Editing an antibody Fv against a Gaiella occulta monooxygenase

The target is an antibiotic biosynthesis monooxygenase from Gaiella occulta, or possibly one domain of it: MQALEMARFRVAPERVTEMREKRKVALEALRGEFPGLVSEQLVRLDERTWMDLIVWDTRETADTAAERAPQIPEAAAYFGALDEVVAMEHGEVVHSG

The starting binder is an antibody Fv: VH: EVQLVQSGAEVKKPGASVKVSCKASGYTFTNYDMYWVRQAPGQGLEWIGEIDPAKGIANFNEKFKSRATLTVDTSTSTAYLELSSLRSEDTAVYYCARSSELPYWGQGTLVTVSS VL: DIQMTQSPSSLSASVGDRVTITCKASQNIYFFLAWFQQKPGKAPKGLIRSGSELQSGVPSRFSGSGSGTDFTLTISSLQPEDFATYYCQQSLELPLTFGQGTKVEIK

Predicted starting complex, target first:
Amino acid sequence: MQALEMARFRVAPERVTEMREKRKVALEALRGEFPGLVSEQLVRLDERTWMDLIVWDTRETADTAAERAPQIPEAAAYFGALDEVVAMEHGEVVHSG
Amino acid sequence: EVQLVQSGAEVKKPGASVKVSCKASGYTFTNYDMYWVRQAPGQGLEWIGEIDPAKGIANFNEKFKSRATLTVDTSTSTAYLELSSLRSEDTAVYYCARSSELPYWGQGTLVTVSS
Amino acid sequence: DIQMTQSPSSLSASVGDRVTITCKASQNIYFFLAWFQQKPGKAPKGLIRSGSELQSGVPSRFSGSGSGTDFTLTISSLQPEDFATYYCQQSLELPLTFGQGTKVEIK
């Protein structure tokens, strides 16, 4: 079963360009480290609230990535570009259209 | 330069209320939450709550929820903490801080509650 | 609520010593941890965000490490101006919570 990672975060509008550049670099590093990264979407919920939606091939891959991401410099740099993490959750993907 | 300037020290009697102001400058006021922290004499830091200045929505530490009110005036870029039903244990320095993993802090406001 | 436990509660060290302060979270906070310095009569000052990112203007003798539940603040060569109380704070979830503080005294 695929797993969905849902991270809701805030970033001030003036920092959005930095955030998006660092996110791009972080995703390249994560794909290299974790072949099980299936897809990613970045969603804007309001002027400063965003959601990262990452599909992993299994929940085990998602858990391993969450445990190891803090030690990956590019991922740490991306998280350092965020003002605040509001929530971080995982779910099971039961249907895709 | 980001600055948070708080109102002056207050002396209150038990049962009264206090309202502390925090005027922000050097950034877009509505782009960051404002949170409030207090520090009793010789004690550590205690988070009271935060407010989203664009939406006016506040979140509170449950300890303070029944007595604390957080508001903003976006036209003056000023945040307010009001704490009611004051007790002697509310004697503390009250700080505002711009919410982030590494917030900018106001200078603090001493509130003394004594009979 | 996420509890943050610092150790030691206080320490004495000489100028030039390496000082290490630890902070333990009651649950996984990934790297959503900040370190603050507070001198007597002053507001706290941010030192490190995201577990290891130095704030601009903070001397390079300060460093942070760790992730998950165990975090460390290190001062590589203690200076007279580093006499202060240090706090960690988690920023993963509300209510935001602080460690109880570590007072660093210089002999």

Every structure and outcome here comes from computation, and none has been measured. Numbering runs sequentially along each chain, with no antibody scheme. Binder residues are marked VH or VL, and unmarked residues belong to the target.

The site has a charged side and a largely nonpolar one. On the charged side, VH Asp33 forms salt bridges with Arg10 and Arg48, VH Asp52 with Arg48, and VH Lys55 with Asp46. VH Asn31 and VH Tyr32 meet the loop from Ala12 to Glu14, while Glu84, on a strand, lies near VH Asp33 and VH Glu50. On the other side, VL Tyr30, VL Phe31 and VL Phe32 cover the helical residues Ala66, Pro70 and Phe79 and the strand residues Val85 and Met88. From the framework, VL Arg49 hydrogen bonds to the backbone of Gly80 and Leu82.

1. Against the target, the VL Y30W design is predicted to perform on par with the starting Fv. The tyrosine in CDR-L1 rests on Ala66 and Met88, and tryptophan covers the same residues, so the larger ring finds no new partner. A salt bridge appears between VH Asp52 and Arg10 without evident benefit. The tyrosine stays.

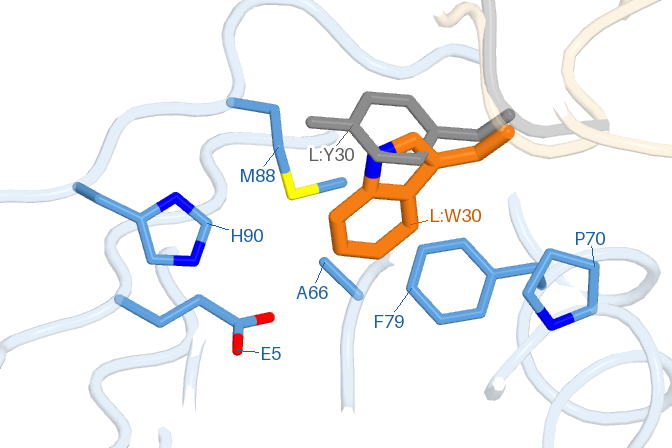
VL Y30W near Ala66, Met88 and His90, with the old side chain in gray, the new one in orange and target residues in blue. Only one of the repeated predictions is pictured each time, with dashes for its possible hydrogen bonds; the text follows the consensus of the predictions, so the two can differ.

2. Introduced into the starting Fv, VH E101Y improves predicted binding and is carried forward. The glutamate in CDR-H3 only grazes Asp83, and the tyrosine makes similarly light contact with Leu82, Asp83 and Val85, so packing explains little. Removing a negative charge beside Asp83 plausibly helps, and the ring's shape may contribute too.

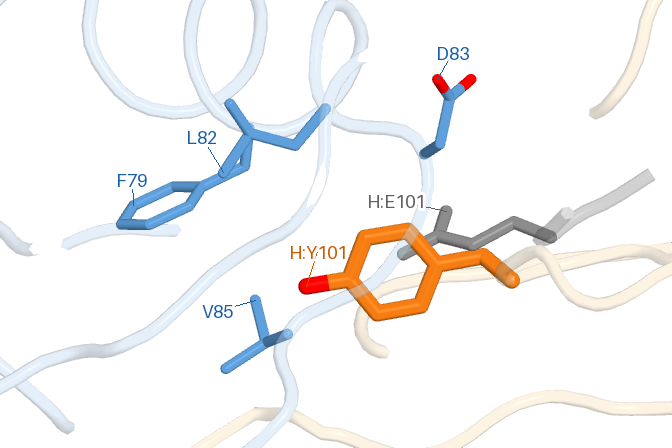
VH E101Y beside Phe79, Leu82, Asp83 and Val85.

3. With VH S99R, the modelled complex is far tighter than that of the best design so far. This CDR-H3 serine hydrogen bonds to Glu84, whereas arginine lies against Glu84 and forms a salt bridge with it. VH Tyr35 loses its hydrogen bond to that glutamate, but VH Tyr101 settles onto Arg15 and Ala81 and gains a backbone hydrogen bond to Asp83. A positive charge probably suits a spot where a target acid faces binder acids, and the loop seems to sit better as well. The edit is kept.

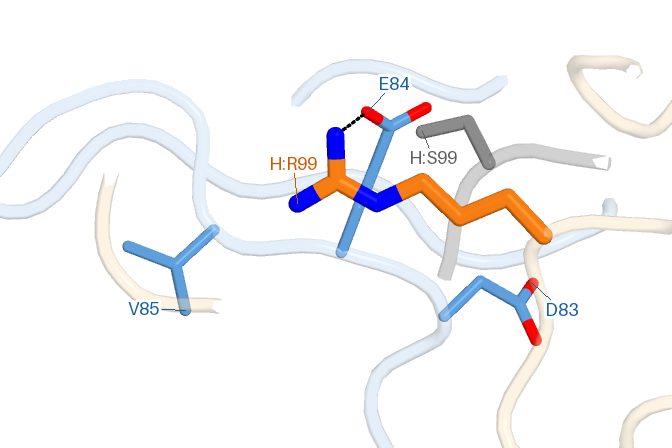
VH S99R with Asp83, Glu84 and Val85.

4. The predicted effect of VH R99W is a large loss relative to the best design so far. Tryptophan cannot replace the arginine's salt bridge to Glu84, and its rigid bulk may be hard to accommodate. No reliable bound arrangement emerges, so its contacts cannot be described. Arginine remains.

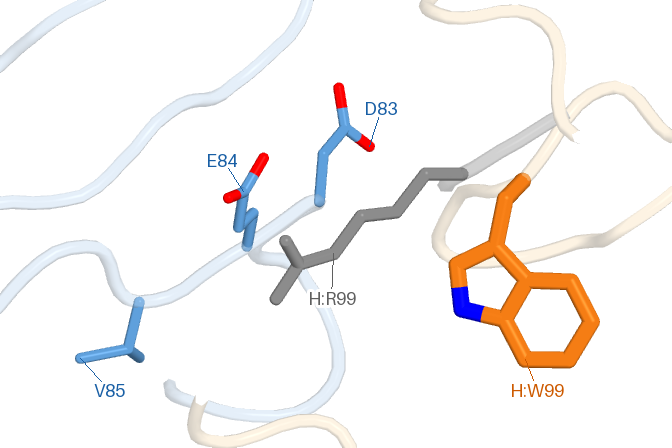
VH R99W with Asp83, Glu84 and Val85.

5. The VL F31Y design does about as well in the predictions as the best design so far. This CDR-L1 phenylalanine now touches Ala69, Pro70, Ala76 and Phe79, and tyrosine keeps only Pro70 and Phe79. VL Tyr30 picks up His90, while VL Phe32 loses Phe79 and VL Ser67 loses Pro70. The hydroxyl seems to rearrange the packing without improving it, and the edit is not kept.

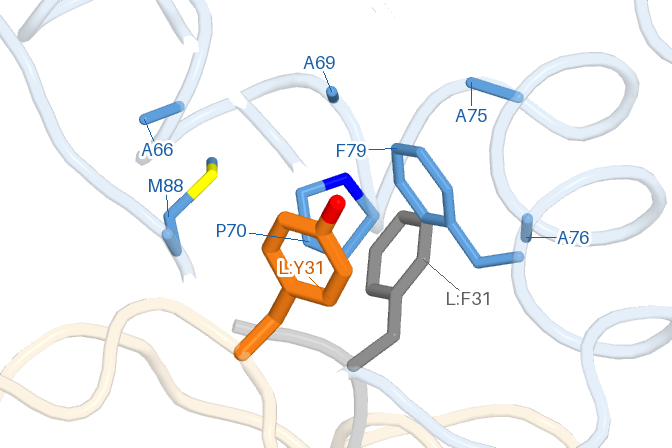
VL F31Y among Ala69, Pro70, Ala76 and Phe79.

6. The expected affinity of VH R99N is far lower than that of the best design so far. Asparagine hydrogen bonds to Glu84, much as serine does, but gives up the arginine's packing and salt bridge. VL Phe32 also loses Phe79, and a new backbone hydrogen bond between VH Asn31 and Arg48 does not compensate. A neutral polar partner for Glu84 is apparently a poor substitute for a long, positive one, so arginine stays.

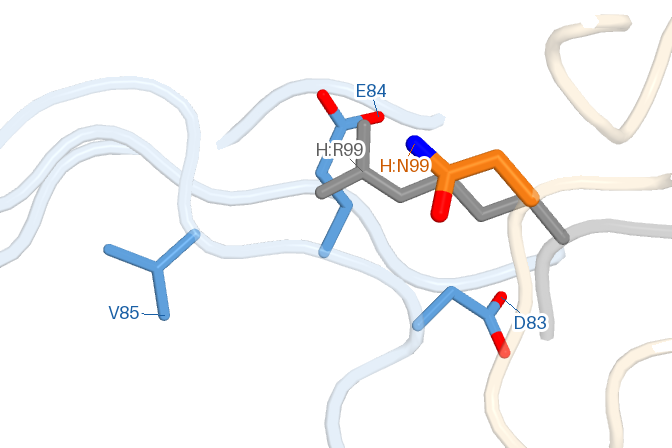
VH R99N with Asp83, Glu84 and Val85.

7. The VH N31Q design is predicted to perform worse than the best design so far. In CDR-H1, asparagine sits against Pro13 and hydrogen bonds to Glu14. Glutamine keeps the proline contact but loses the bond, and VH Tyr101 comes off Ala81. Since the amide chemistry is unchanged, the extra length is the likely problem. The edit is dropped.

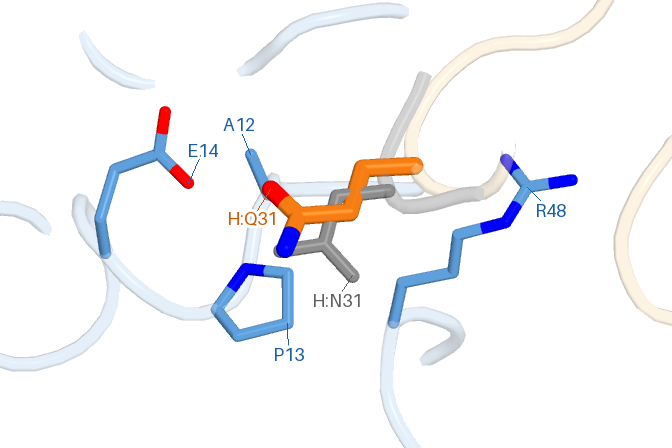
VH N31Q beside Ala12, Pro13, Glu14 and Arg48.

8. Introducing VL E53N improves computed binding, giving a new best design so far. The CDR-L2 glutamate simply leans on Ala76, whereas asparagine hydrogen bonds to that residue's backbone. VL Phe31 loses contact with Ala69 along the way. A neutral side chain probably suits this alanine-rich helix better than a carboxylate, which is costly to shield from water without a positive partner.

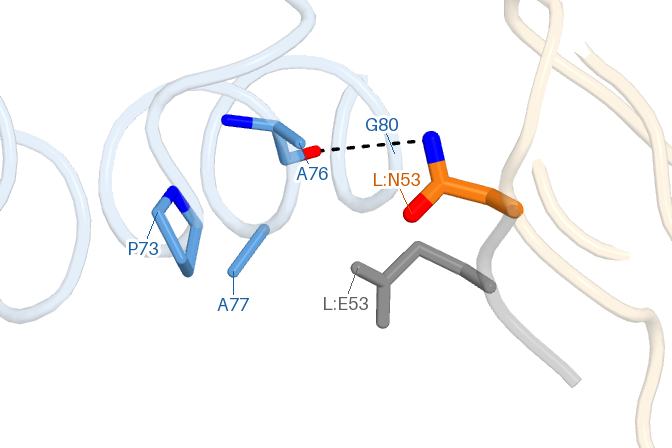
VL E53N near Pro73, Ala76, Ala77 and Gly80.

9. The complex carrying VL S52N is modelled to be about as tight as that of the best design so far. This CDR-L2 serine only brushes Pro70, and asparagine makes no consistent contact with the target. With little lost or gained, serine stays.

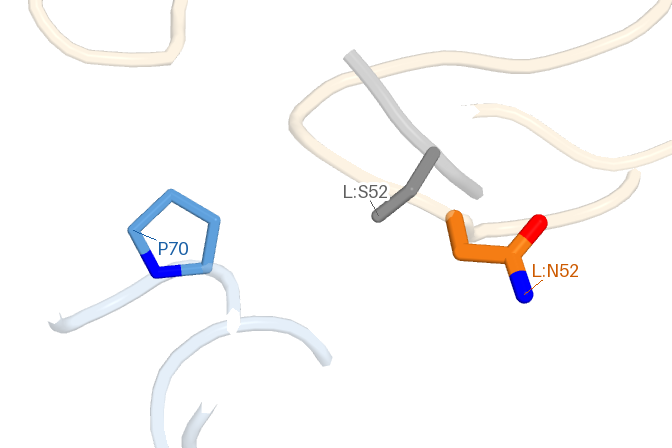
VL S52N near Pro70.

10. VL S52L leaves predicted binding comparable to that of the best design so far. Leucine turns the serine's glancing contact with Pro70 into proper packing, yet brings no clear benefit. The position probably lies at the rim, where a small hydrophobic contact is worth little, although VH Lys55 also comes near the like-charged Arg10. The edit is not carried forward.

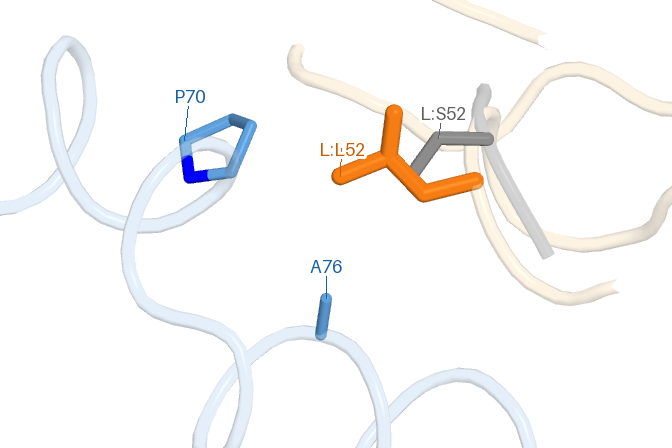
VL S52L near Pro70 and Ala76.

11. The VL S50R design fares worse in the predictions than the best design so far. Serine in CDR-L2 lightly touches Phe79 and Gly80, and arginine presses against Phe79. VL Asn53 gains packing with Ala76, but VL Tyr30 loses Met88 and VH Lys55 approaches Arg10. This arginine finds no salt bridge, so its charge and bulk probably cost more than its packing returns. Serine is retained.

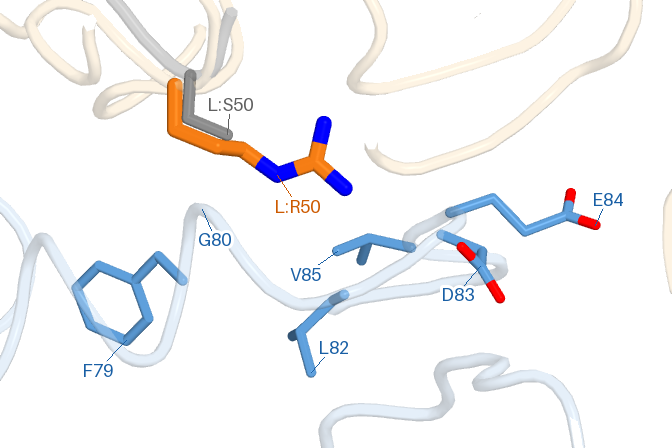
VL S50R beside Phe79, Gly80, Leu82 and Val85.

12. The predicted affinity of VL F31W is higher than that of the best design so far, and the edit is kept. Phenylalanine at this stage contacts Pro70 and Phe79. Tryptophan holds these and extends to Ala66 and Met88, while VL Ser50 closes onto Phe79. The broad indole appears to span the nonpolar patch from helix to strand, which neither phenylalanine nor tyrosine does here.

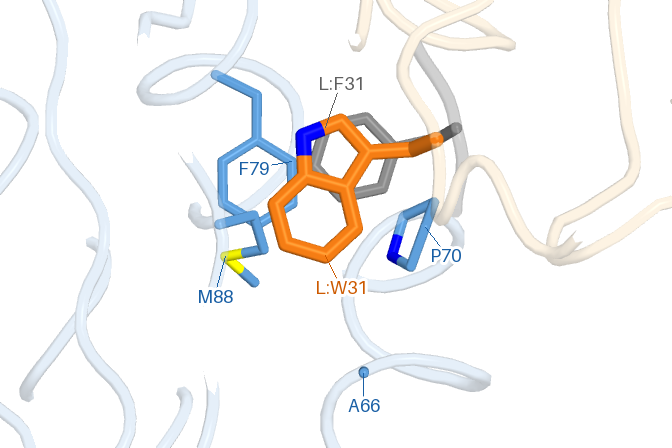
VL F31W among Ala66, Pro70, Phe79 and Met88.

13. Against the target, the VH Y101I design is computed to perform worse than the best design so far. Isoleucine preserves the tyrosine's contacts with Arg15, Ala81 and Asp83, including the backbone hydrogen bond, and even adds Leu82. Only the contact between VH Asn31 and Ala12 is lost, so the contacts do not readily explain the result. A flat ring may fit better than a branched aliphatic group, and tyrosine stays.

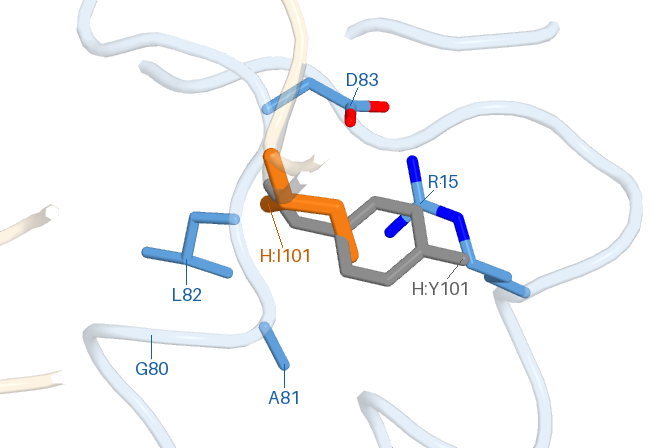
VH Y101I with Arg15, Ala81, Leu82 and Asp83.

14. In the best design so far, VH D33N has no clear effect on predicted binding. The CDR-H1 aspartate forms salt bridges with Arg10 and Arg48 but sits close to Glu84. Asparagine trades all of this for a hydrogen bond to Arg48. Lost attraction and relieved repulsion may roughly cancel, and aspartate remains.

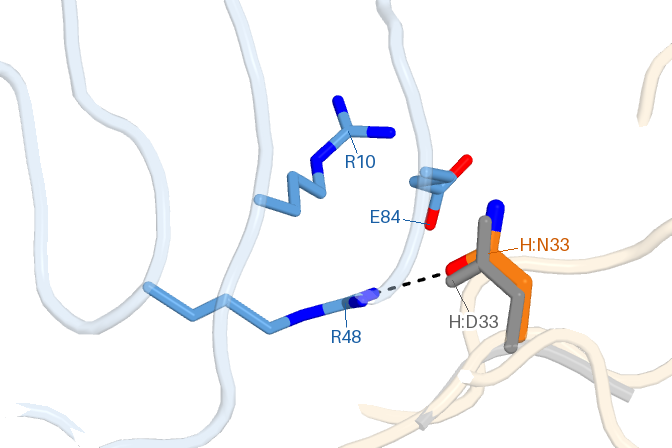
VH D33N with Arg10, Arg48 and Glu84.

15. The VH D52E design is expected to bind about as tightly as the best design so far. Lengthening this CDR-H2 acid moves its salt bridge from Arg48 to Arg10. Either arginine seems to serve as a partner, and the edit is not kept.

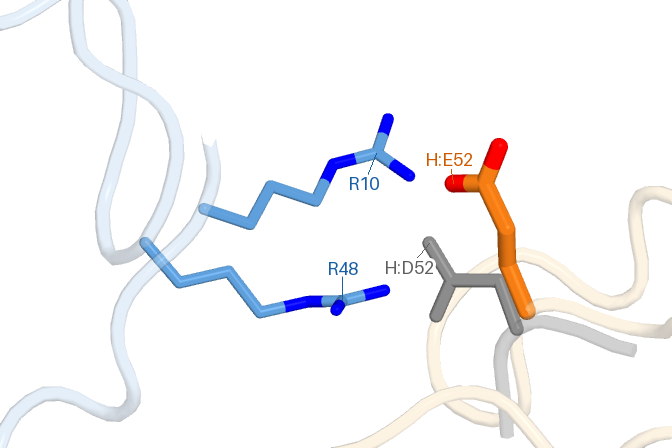
VH D52E with Arg10 and Arg48.

16. With VL N53Y, modelled binding is comparable to that of the best design so far. Asparagine hydrogen bonds to the Ala76 backbone and touches Gly80, while tyrosine lies along Ala76, Ala77 and Gly80 without that bond. Packing may replace the bond, or the main advantage of both over glutamate may be their lack of charge. Asparagine stays.

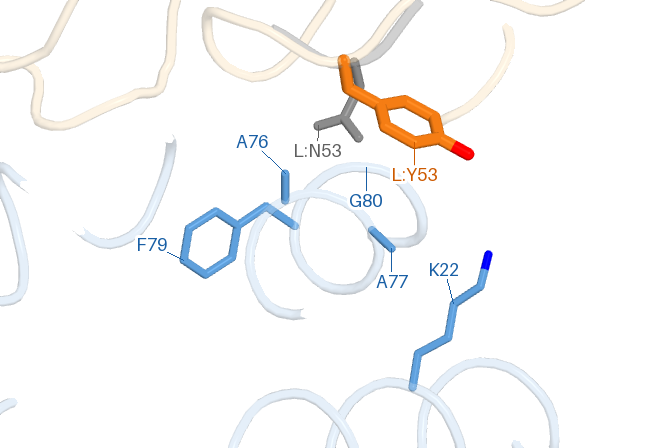
VL N53Y near Ala76, Ala77 and Gly80.

17. The computed affinity of VH N31D is about the same as that of the best design so far, so the edit is not kept. Aspartate retains the asparagine's packing against Ala12 and Pro13 and loses the hydrogen bond to Glu14. That bond therefore looks dispensable, which supports size as the reason glutamate does worse here.

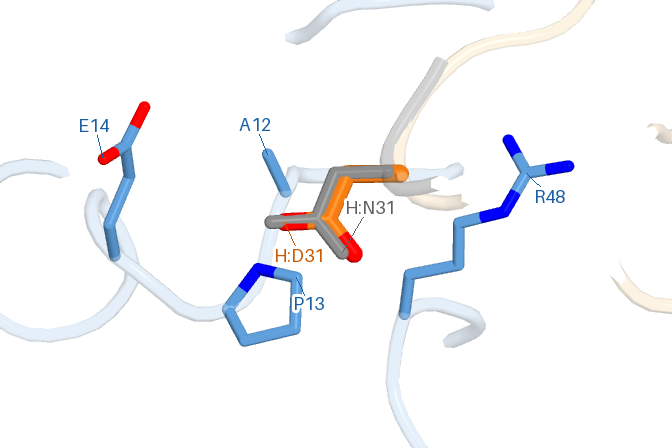
VH N31D beside Ala12, Pro13, Glu14 and Arg48.

The best design overall carries VH S99R, VH E101Y, VL F31W and VL E53N, and is predicted to bind far better than the start, with a confidently modelled interface: VH: EVQLVQSGAEVKKPGASVKVSCKASGYTFTNYDMYWVRQAPGQGLEWIGEIDPAKGIANFNEKFKSRATLTVDTSTSTAYLELSSLRSEDTAVYYCARRSYLPYWGQGTLVTVSS VL: DIQMTQSPSSLSASVGDRVTITCKASQNIYWFLAWFQQKPGKAPKGLIRSGSNLQSGVPSRFSGSGSGTDFTLTISSLQPEDFATYYCQQSLELPLTFGQGTKVEIK

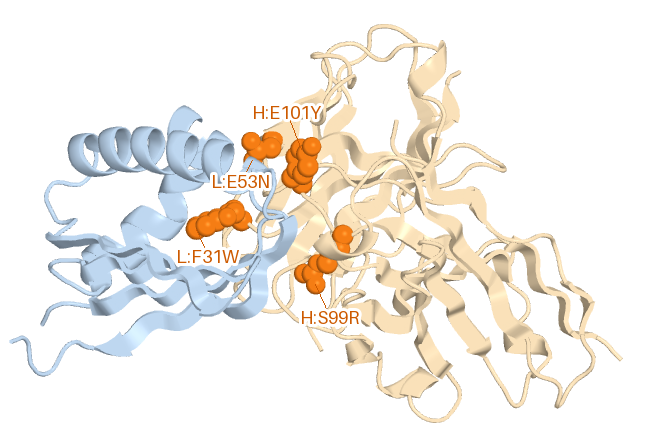
The final complex, with the target in pale blue, the binder in pale orange and the side chains of VH S99R, VH E101Y, VL F31W and VL E53N as orange spheres.

Above all, the predictions favor a long, positive partner for Glu84. VH Arg99 supplies it, and serine, asparagine and tryptophan all fall far short. They also favor tyrosine at VH 101 over glutamate or isoleucine, tryptophan at VL 31 across Ala66, Pro70, Phe79 and Met88, and an uncharged residue, asparagine or tyrosine, at VL 53 against the Ala76 helix.

Around those positions there is latitude. VL 30 accepts tyrosine or tryptophan, VH 52 either acid, VH 31 and VH 33 aspartate or asparagine, and VL 52 serine, asparagine or leucine. The predictions argue against lengthening VH 31, placing a bulky, unpaired charge at VL 50, or leaving glutamate facing Asp83 or Ala76. Added contact alone does not ensure better predicted binding, and the gains seem to come where both charge and shape suit the local surface.